Biochemist: The starting design is a 71-residue minibinder: SWNLSIAELDDLLRRAREKVAAQRQILADRRAGRGPGGRPATAADVKDAEDDLEIYHRAIEVFQRMRAKLQ

Its target is the acyl carrier protein from Pontibacter: MATLVYNTRTIRDEVVKIVCSVKRIKPGQLRRAKDFTELNFDILDLVDIILKVEKFFGVVIPDEVPVYSVDDFVKFIYSQTAKRAV

Predicted starting complex, target first:
């Protein structure tokens, strides 16, 4: 049985790509921001990002999980993919 | 969950429908053989455009469900 494991660096790189493609910002801008509210993201931007992340990683992000930063996405995705690897 | 008014949800729905219209044009381009960056489109390019269109349709469904809960 093949085990698929994403490390936090590869998860982060992909999340950053998705966020930057949706909002048309550079990775440096995203890296300097504390969270998405500093980047004038609105709710449509966030839903767009959530759905694209879910598609790429094959995960479901429940409504109660806060995803207001790249770190929020990385933490959640890692928790889900590490669970599957076991 | 978010605390959105009916007016905010209607604006989000309008904007999401604008994204659907734009994505339909992209899909039409891919089906016509026009790939990203001017290269010929592949079957994967068509699939990706179809998937992206479905994502925006799902976003509309999310906002419609939120709106329905407020009535």
């Amino acid at each position: 049985m093949a085990t698929l494991v994403y490390n936090t660096r590869t998860i982060r790189d992909e999340v950053v790509k998705i966020v930057c493609s949706v909002k048309r910002i550079k990775p440096g801008q995203l890296r300097r921001a504390k969270d998405f509210t500093e980047l004038n993201f609105d709710i449509l931007d966030l839903v767009d990002i959530i759905l694209k992340v879910e598609k790429f990683f094959g995960v479901v992000i429940p409504d109660e999980v806060p995803v207001y930063s790249v770190d929020d996405f990385v933490k959640f995705i890692y928790s889900q993919t590490a669970k599957r690897a076991v | 969950s978010w605390n959105l008014s009916i007016a905010e949800l209607d604006d989000l729905l309008r904007r999401a429908r604008e994204k659907v219209a734009a994505q339909r044009q992209i899909l039409a381009d891919r089906r016509a053989g026009r790939g990203p960056g001017g290269r010929p489109a592949t079957a994967a390019d068509v699939k990706d455009a179809e998937d992206d269109l479905e994502i925006y349709h799902r976003a509309i469904e999310v906002f419609q469900r939120m709106r329905a809960k407020l009535q």

How does the design sit on it?

Structural biologist: Its two helices find no reliable position on the target. All the structures and outcomes here are predicted rather than measured.

Biochemist: What does A16W do, in the binder's first helix?

Structural biologist: It ranks worse than the start. A methyl group becomes a bulky indole, but neither design docks convincingly, so contacts cannot explain the drop.

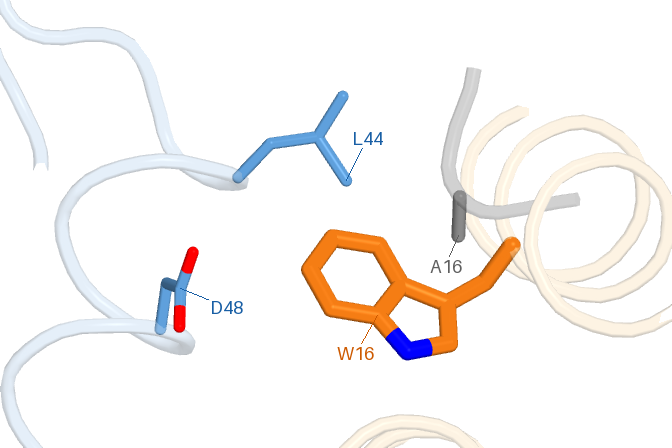
A16W beside target L44 and D48, with the old side chain gray, the new one orange and target residues blue. Throughout, dashed lines are the polar contacts of just the one model drawn; some don't hold up in repeat predictions, and the text doesn't count them.

Biochemist: And A16H/K19E, on the same helix?

Structural biologist: This variant is less likely to bind than the start, by the model. It adds a ring and reverses a charge one turn away. Placement remains uncertain, and I cannot separate the two effects.

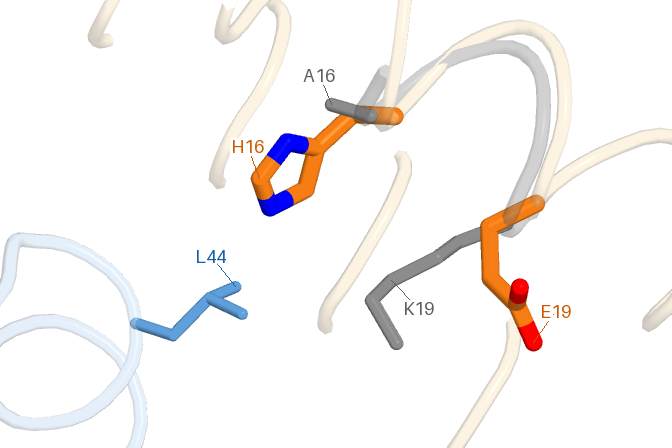
A16H/K19E with target L44, the old binder laid onto the new pose.

Biochemist: What about R15F/F63W, one swap in each helix?

Structural biologist: It ranks worse than the start. One swap trades a positive charge for an aromatic ring, and the other enlarges an existing ring. There is still no dependable interface, and neither swap can be blamed alone.

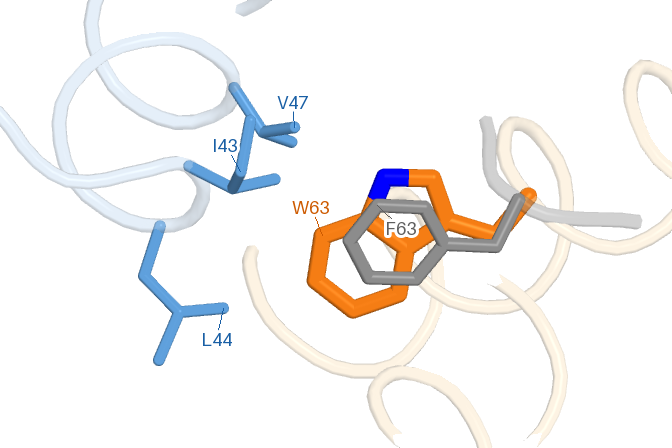
F63W with target I43, L44 and V47, the old binder laid onto the new pose.

Biochemist: How does D51E fare, in the second helix?

Structural biologist: It ranks about the same as the start. The acid reaches one carbon farther, but the binder still has no settled position.

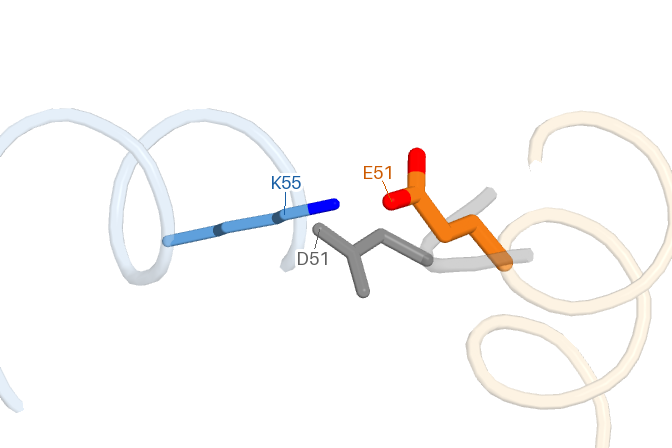
D51E with target K55.

Biochemist: And A16S, back in the first helix?

Structural biologist: The ranking is essentially unchanged. Serine adds a small hydroxyl group without resolving how the binder docks, so the starting design remains the current lead.

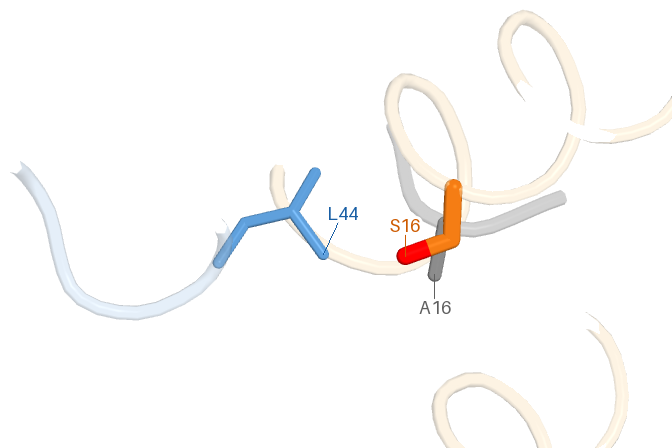
A16S with target L44.

Biochemist: What happens with L12A, a turn earlier?

Structural biologist: It ranks better and becomes the current lead. The binder now has a defined position, with A12 just grazing target I43. Since alanine contributes so little contact, I infer that removing leucine's bulk helps the surfaces fit together.

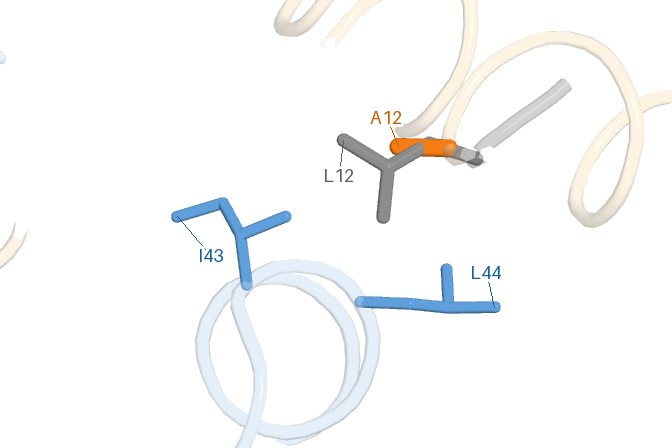
L12A with target I43 and L44.

Biochemist: With L12A kept, what does F63L do in the second helix?

Structural biologist: This variant is far more likely to bind, by the model, and takes over as the current lead. Binder F63 lies against target I43, L44 and V47, whereas L63 meets only I43. Meanwhile, binder A16 gains contact with target L44. The smaller hydrophobic side chain may let both helices settle onto this nonpolar patch, even though it touches less of the patch itself.

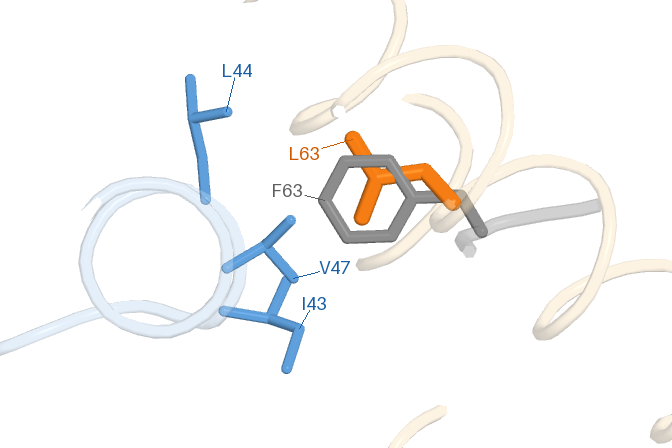
F63L with target I43, L44 and V47.

Biochemist: What about W2L/L4P, in the binder's N-terminal loop?

Structural biologist: The pair ranks better, and both swaps join the current lead. Binder L2 nestles against target T37, F41, D42, L46 and Y68, just as tryptophan does, and P4 keeps leucine's contact with target I43. Unchanged partners don't explain the gain. Leucine may fit more comfortably, or proline may stiffen the loop, but neither swap is seen alone.

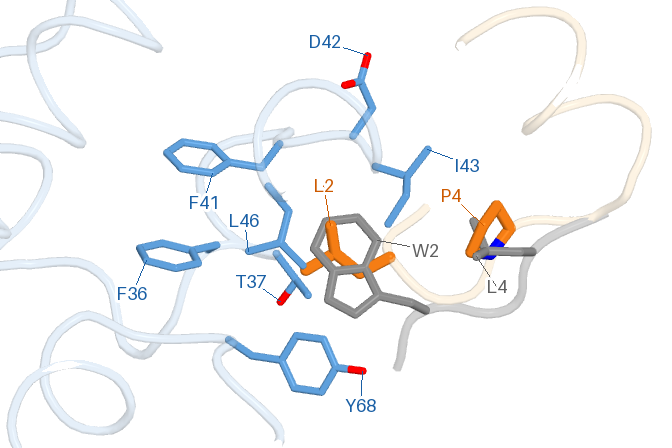
W2L/L4P with target F36, T37, F41, D42, I43, L46 and Y68.

Biochemist: And L63F, restoring phenylalanine alongside the new loop?

Structural biologist: It ranks worse, so leucine stays. The ring again reaches target L44 and V47 as well as I43. Leucine thus comes out ahead with either loop, suggesting that fit matters more here than touching additional residues.

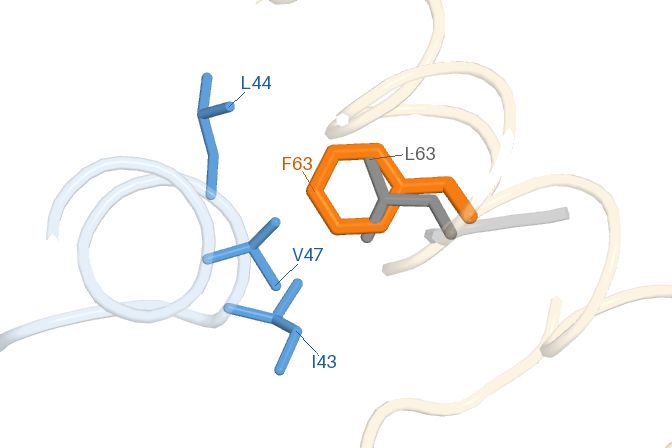
L63F with target I43, L44 and V47.

Biochemist: What does K69N do, near the end of the second helix?

Structural biologist: It ranks about level with the current lead and is not kept. Binder K69 forms a salt bridge with target D63, while asparagine makes no lasting contact. That bridge apparently adds little, perhaps because water competes for both charges.

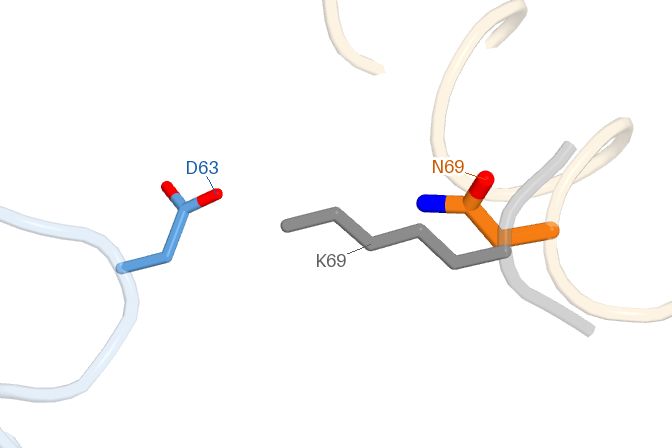
K69N with target D63.

Biochemist: How about L63A?

Structural biologist: By the model, that variant is far less likely to bind. Leucine rests on target I43, but with alanine the whole binder loses its reliable placement. Taken with the phenylalanine results, this suggests a size window: a methyl group is too small to support the interface, an aromatic ring fits awkwardly, and leucine falls between them.

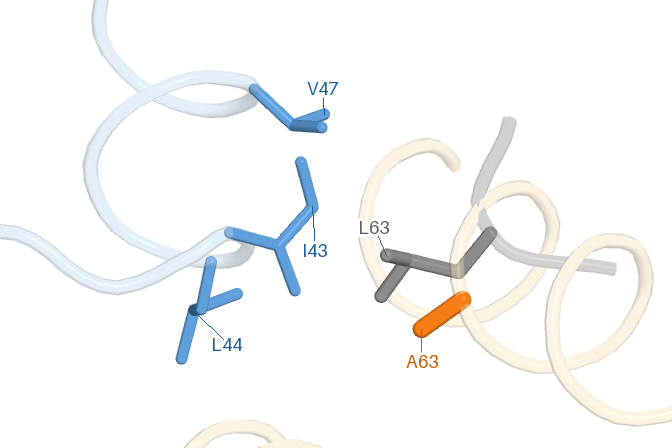
L63A with target I43, L44 and V47.

Biochemist: And I55W, earlier in the second helix?

Structural biologist: It ranks far worse than the current lead. Binder I55 sits against target L51 and K52, while tryptophan meets D48 and L51. Elsewhere, binder K19 loses its packing against target L44, as does binder D51 against target K55. Binder K47 also leaves the vicinity of K55, but any relief from like-charge repulsion is evidently insufficient. The large ring probably shifts the binder out of its close fit.

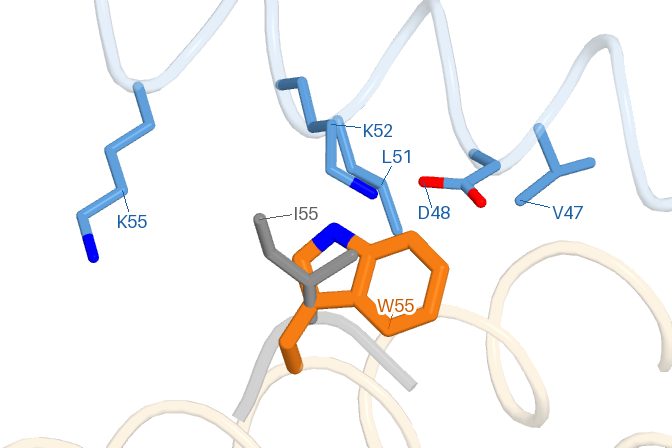
I55W with target V47, D48, L51, K52 and K55.

Biochemist: What comes of K69A?

Structural biologist: There is little change in rank, and the current lead stands. Alanine gives up the salt bridge to target D63 and puts no stable contact in its place, which again suggests that the bridge is dispensable.

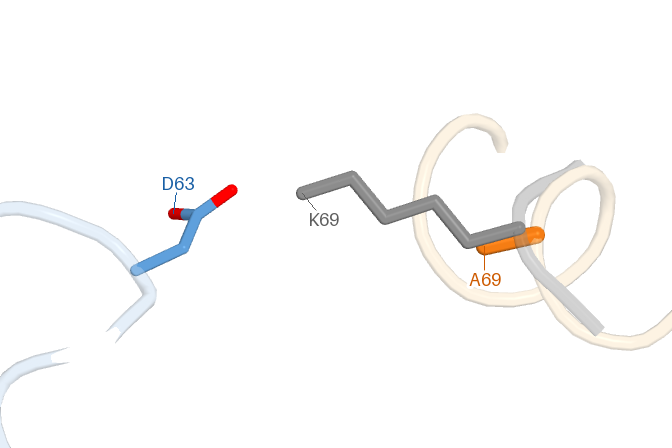
K69A with target D63.

Biochemist: And A7E, early in the first helix?

Structural biologist: It is about as likely to bind as the current lead, by the model. Neither alanine nor glutamate consistently touches the target, so the added charge seems to have no partner there.

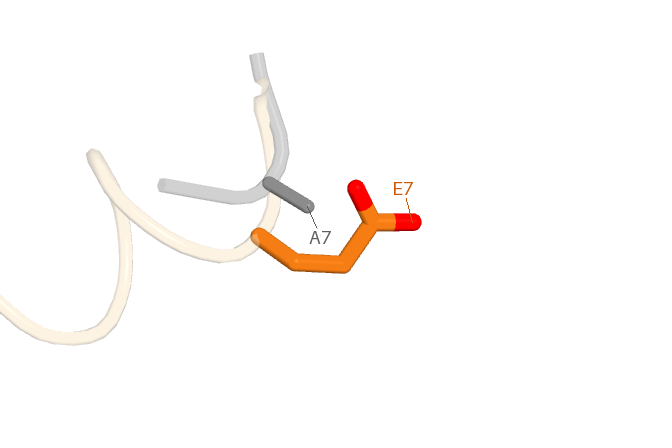
A7E, with no target residue close enough to be drawn.

Biochemist: How does K69T compare?

Structural biologist: It roughly ties with the current lead. Threonine is short and uncharged, and it holds no regular contact with the target where lysine pairs with D63. The swap is not carried forward.

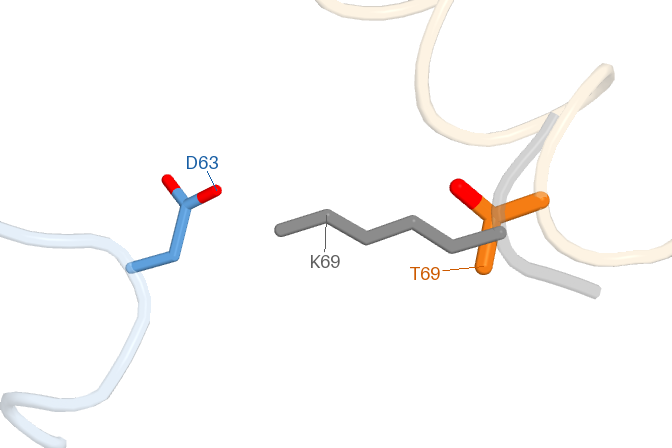
K69T with target D63.

Biochemist: What about Y56F/K69Y, both in the second helix?

Structural biologist: Together they rank about the same, and neither is kept. Binder Y56 lies against target D48 and hydrogen-bonds to it, while phenylalanine, lacking the hydroxyl, makes no persistent contact. Y69 loses the bridge to target D63. Binder K19, however, trades its packing against target L44 for a salt bridge with D48, which may compensate for the missing hydrogen bond.

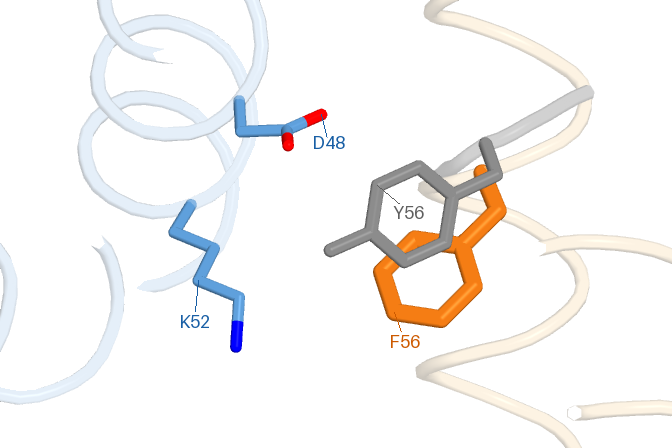
Y56F with target D48 and K52.

Biochemist: And the combination I55W/K69Y?

Structural biologist: It ranks far worse. The current lead's contacts, I55 with target L51 and K52 and K69 with target D63, give way to an uncertain placement. Tryptophan is the likelier cause, since it does heavy damage alone, whereas the other variants that replace K69 change little.

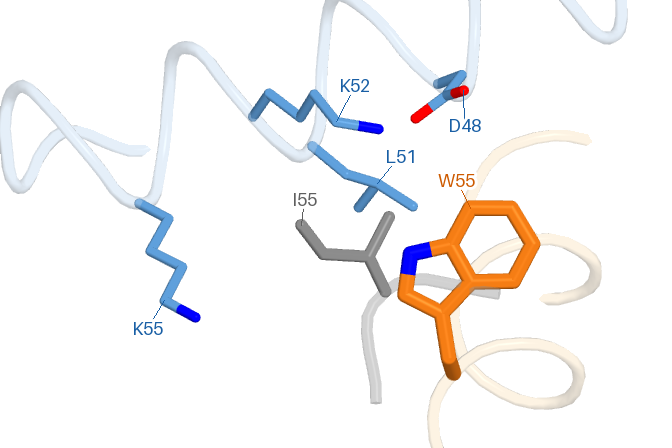
I55W with target D48, L51, K52 and K55.

Biochemist: What does R65Y do, late in the second helix?

Structural biologist: The rank hardly moves, so the current lead stays. Arginine and tyrosine both only brush target D63. Binder K69 loses its salt bridge to that residue, once more with no apparent cost.

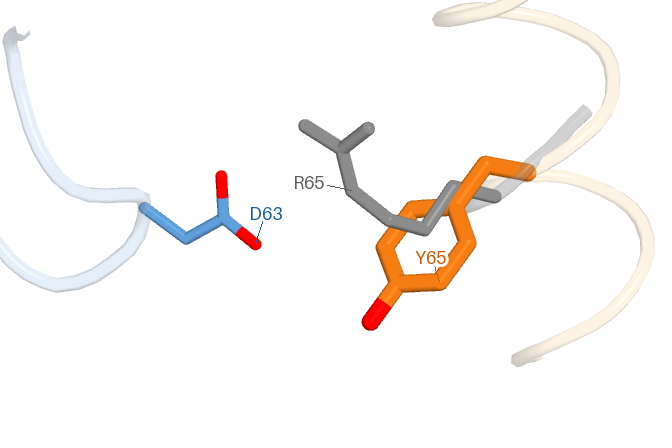
R65Y with target D63.

Biochemist: Which design comes out best overall?

Structural biologist: The one carrying W2L/L4P/L12A/F63L, which ranks far better than the start and has a confidently predicted interface. Its sequence is: SLNPSIAELDDALRRAREKVAAQRQILADRRAGRGPGGRPATAADVKDAEDDLEIYHRAIEVLQRMRAKLQ

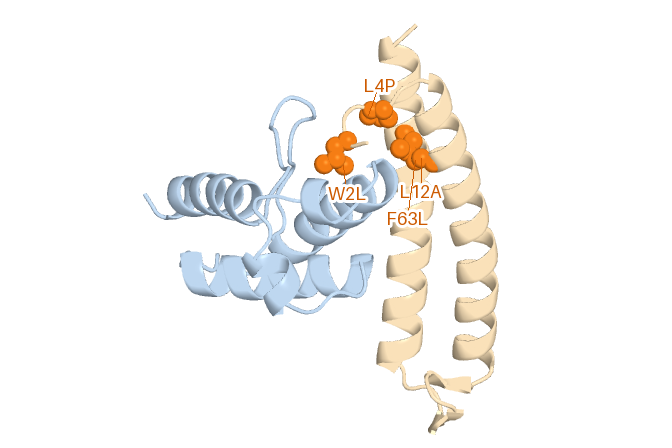
The whole final complex, with the target pale blue, the binder pale orange and side chains that differ from the start as orange spheres.

Biochemist: So what does this target want from a binder?

Structural biologist: The predictions favor nonpolar side chains of modest size over target I43, L44 and V47. Binder P4, L63 and M66 gather around I43, A16 meets L44, and V62 covers V47. Position 63 does best with leucine among the residues tried, and position 12 prefers alanine to leucine. Binder I55 extends the packing to target L51 and K52. In the loop, L2 and P4 are favored as a pair, with L2 against the patch containing target F41, L46 and Y68.

Polar contacts accompany that packing: binder R15 pairs with target D42, binder D51 with target K55, and binder Y56 with target D48. Their individual worth is not isolated, and Y56 can be replaced in at least one combination. The bridge from binder K69 to target D63 looks optional.

The predictions argue against tryptophan at binder position 55, against either phenylalanine or alanine at 63, and, judging from the starting design only, against tryptophan at 16. They favor side chains sized to let both helices lie close to the target.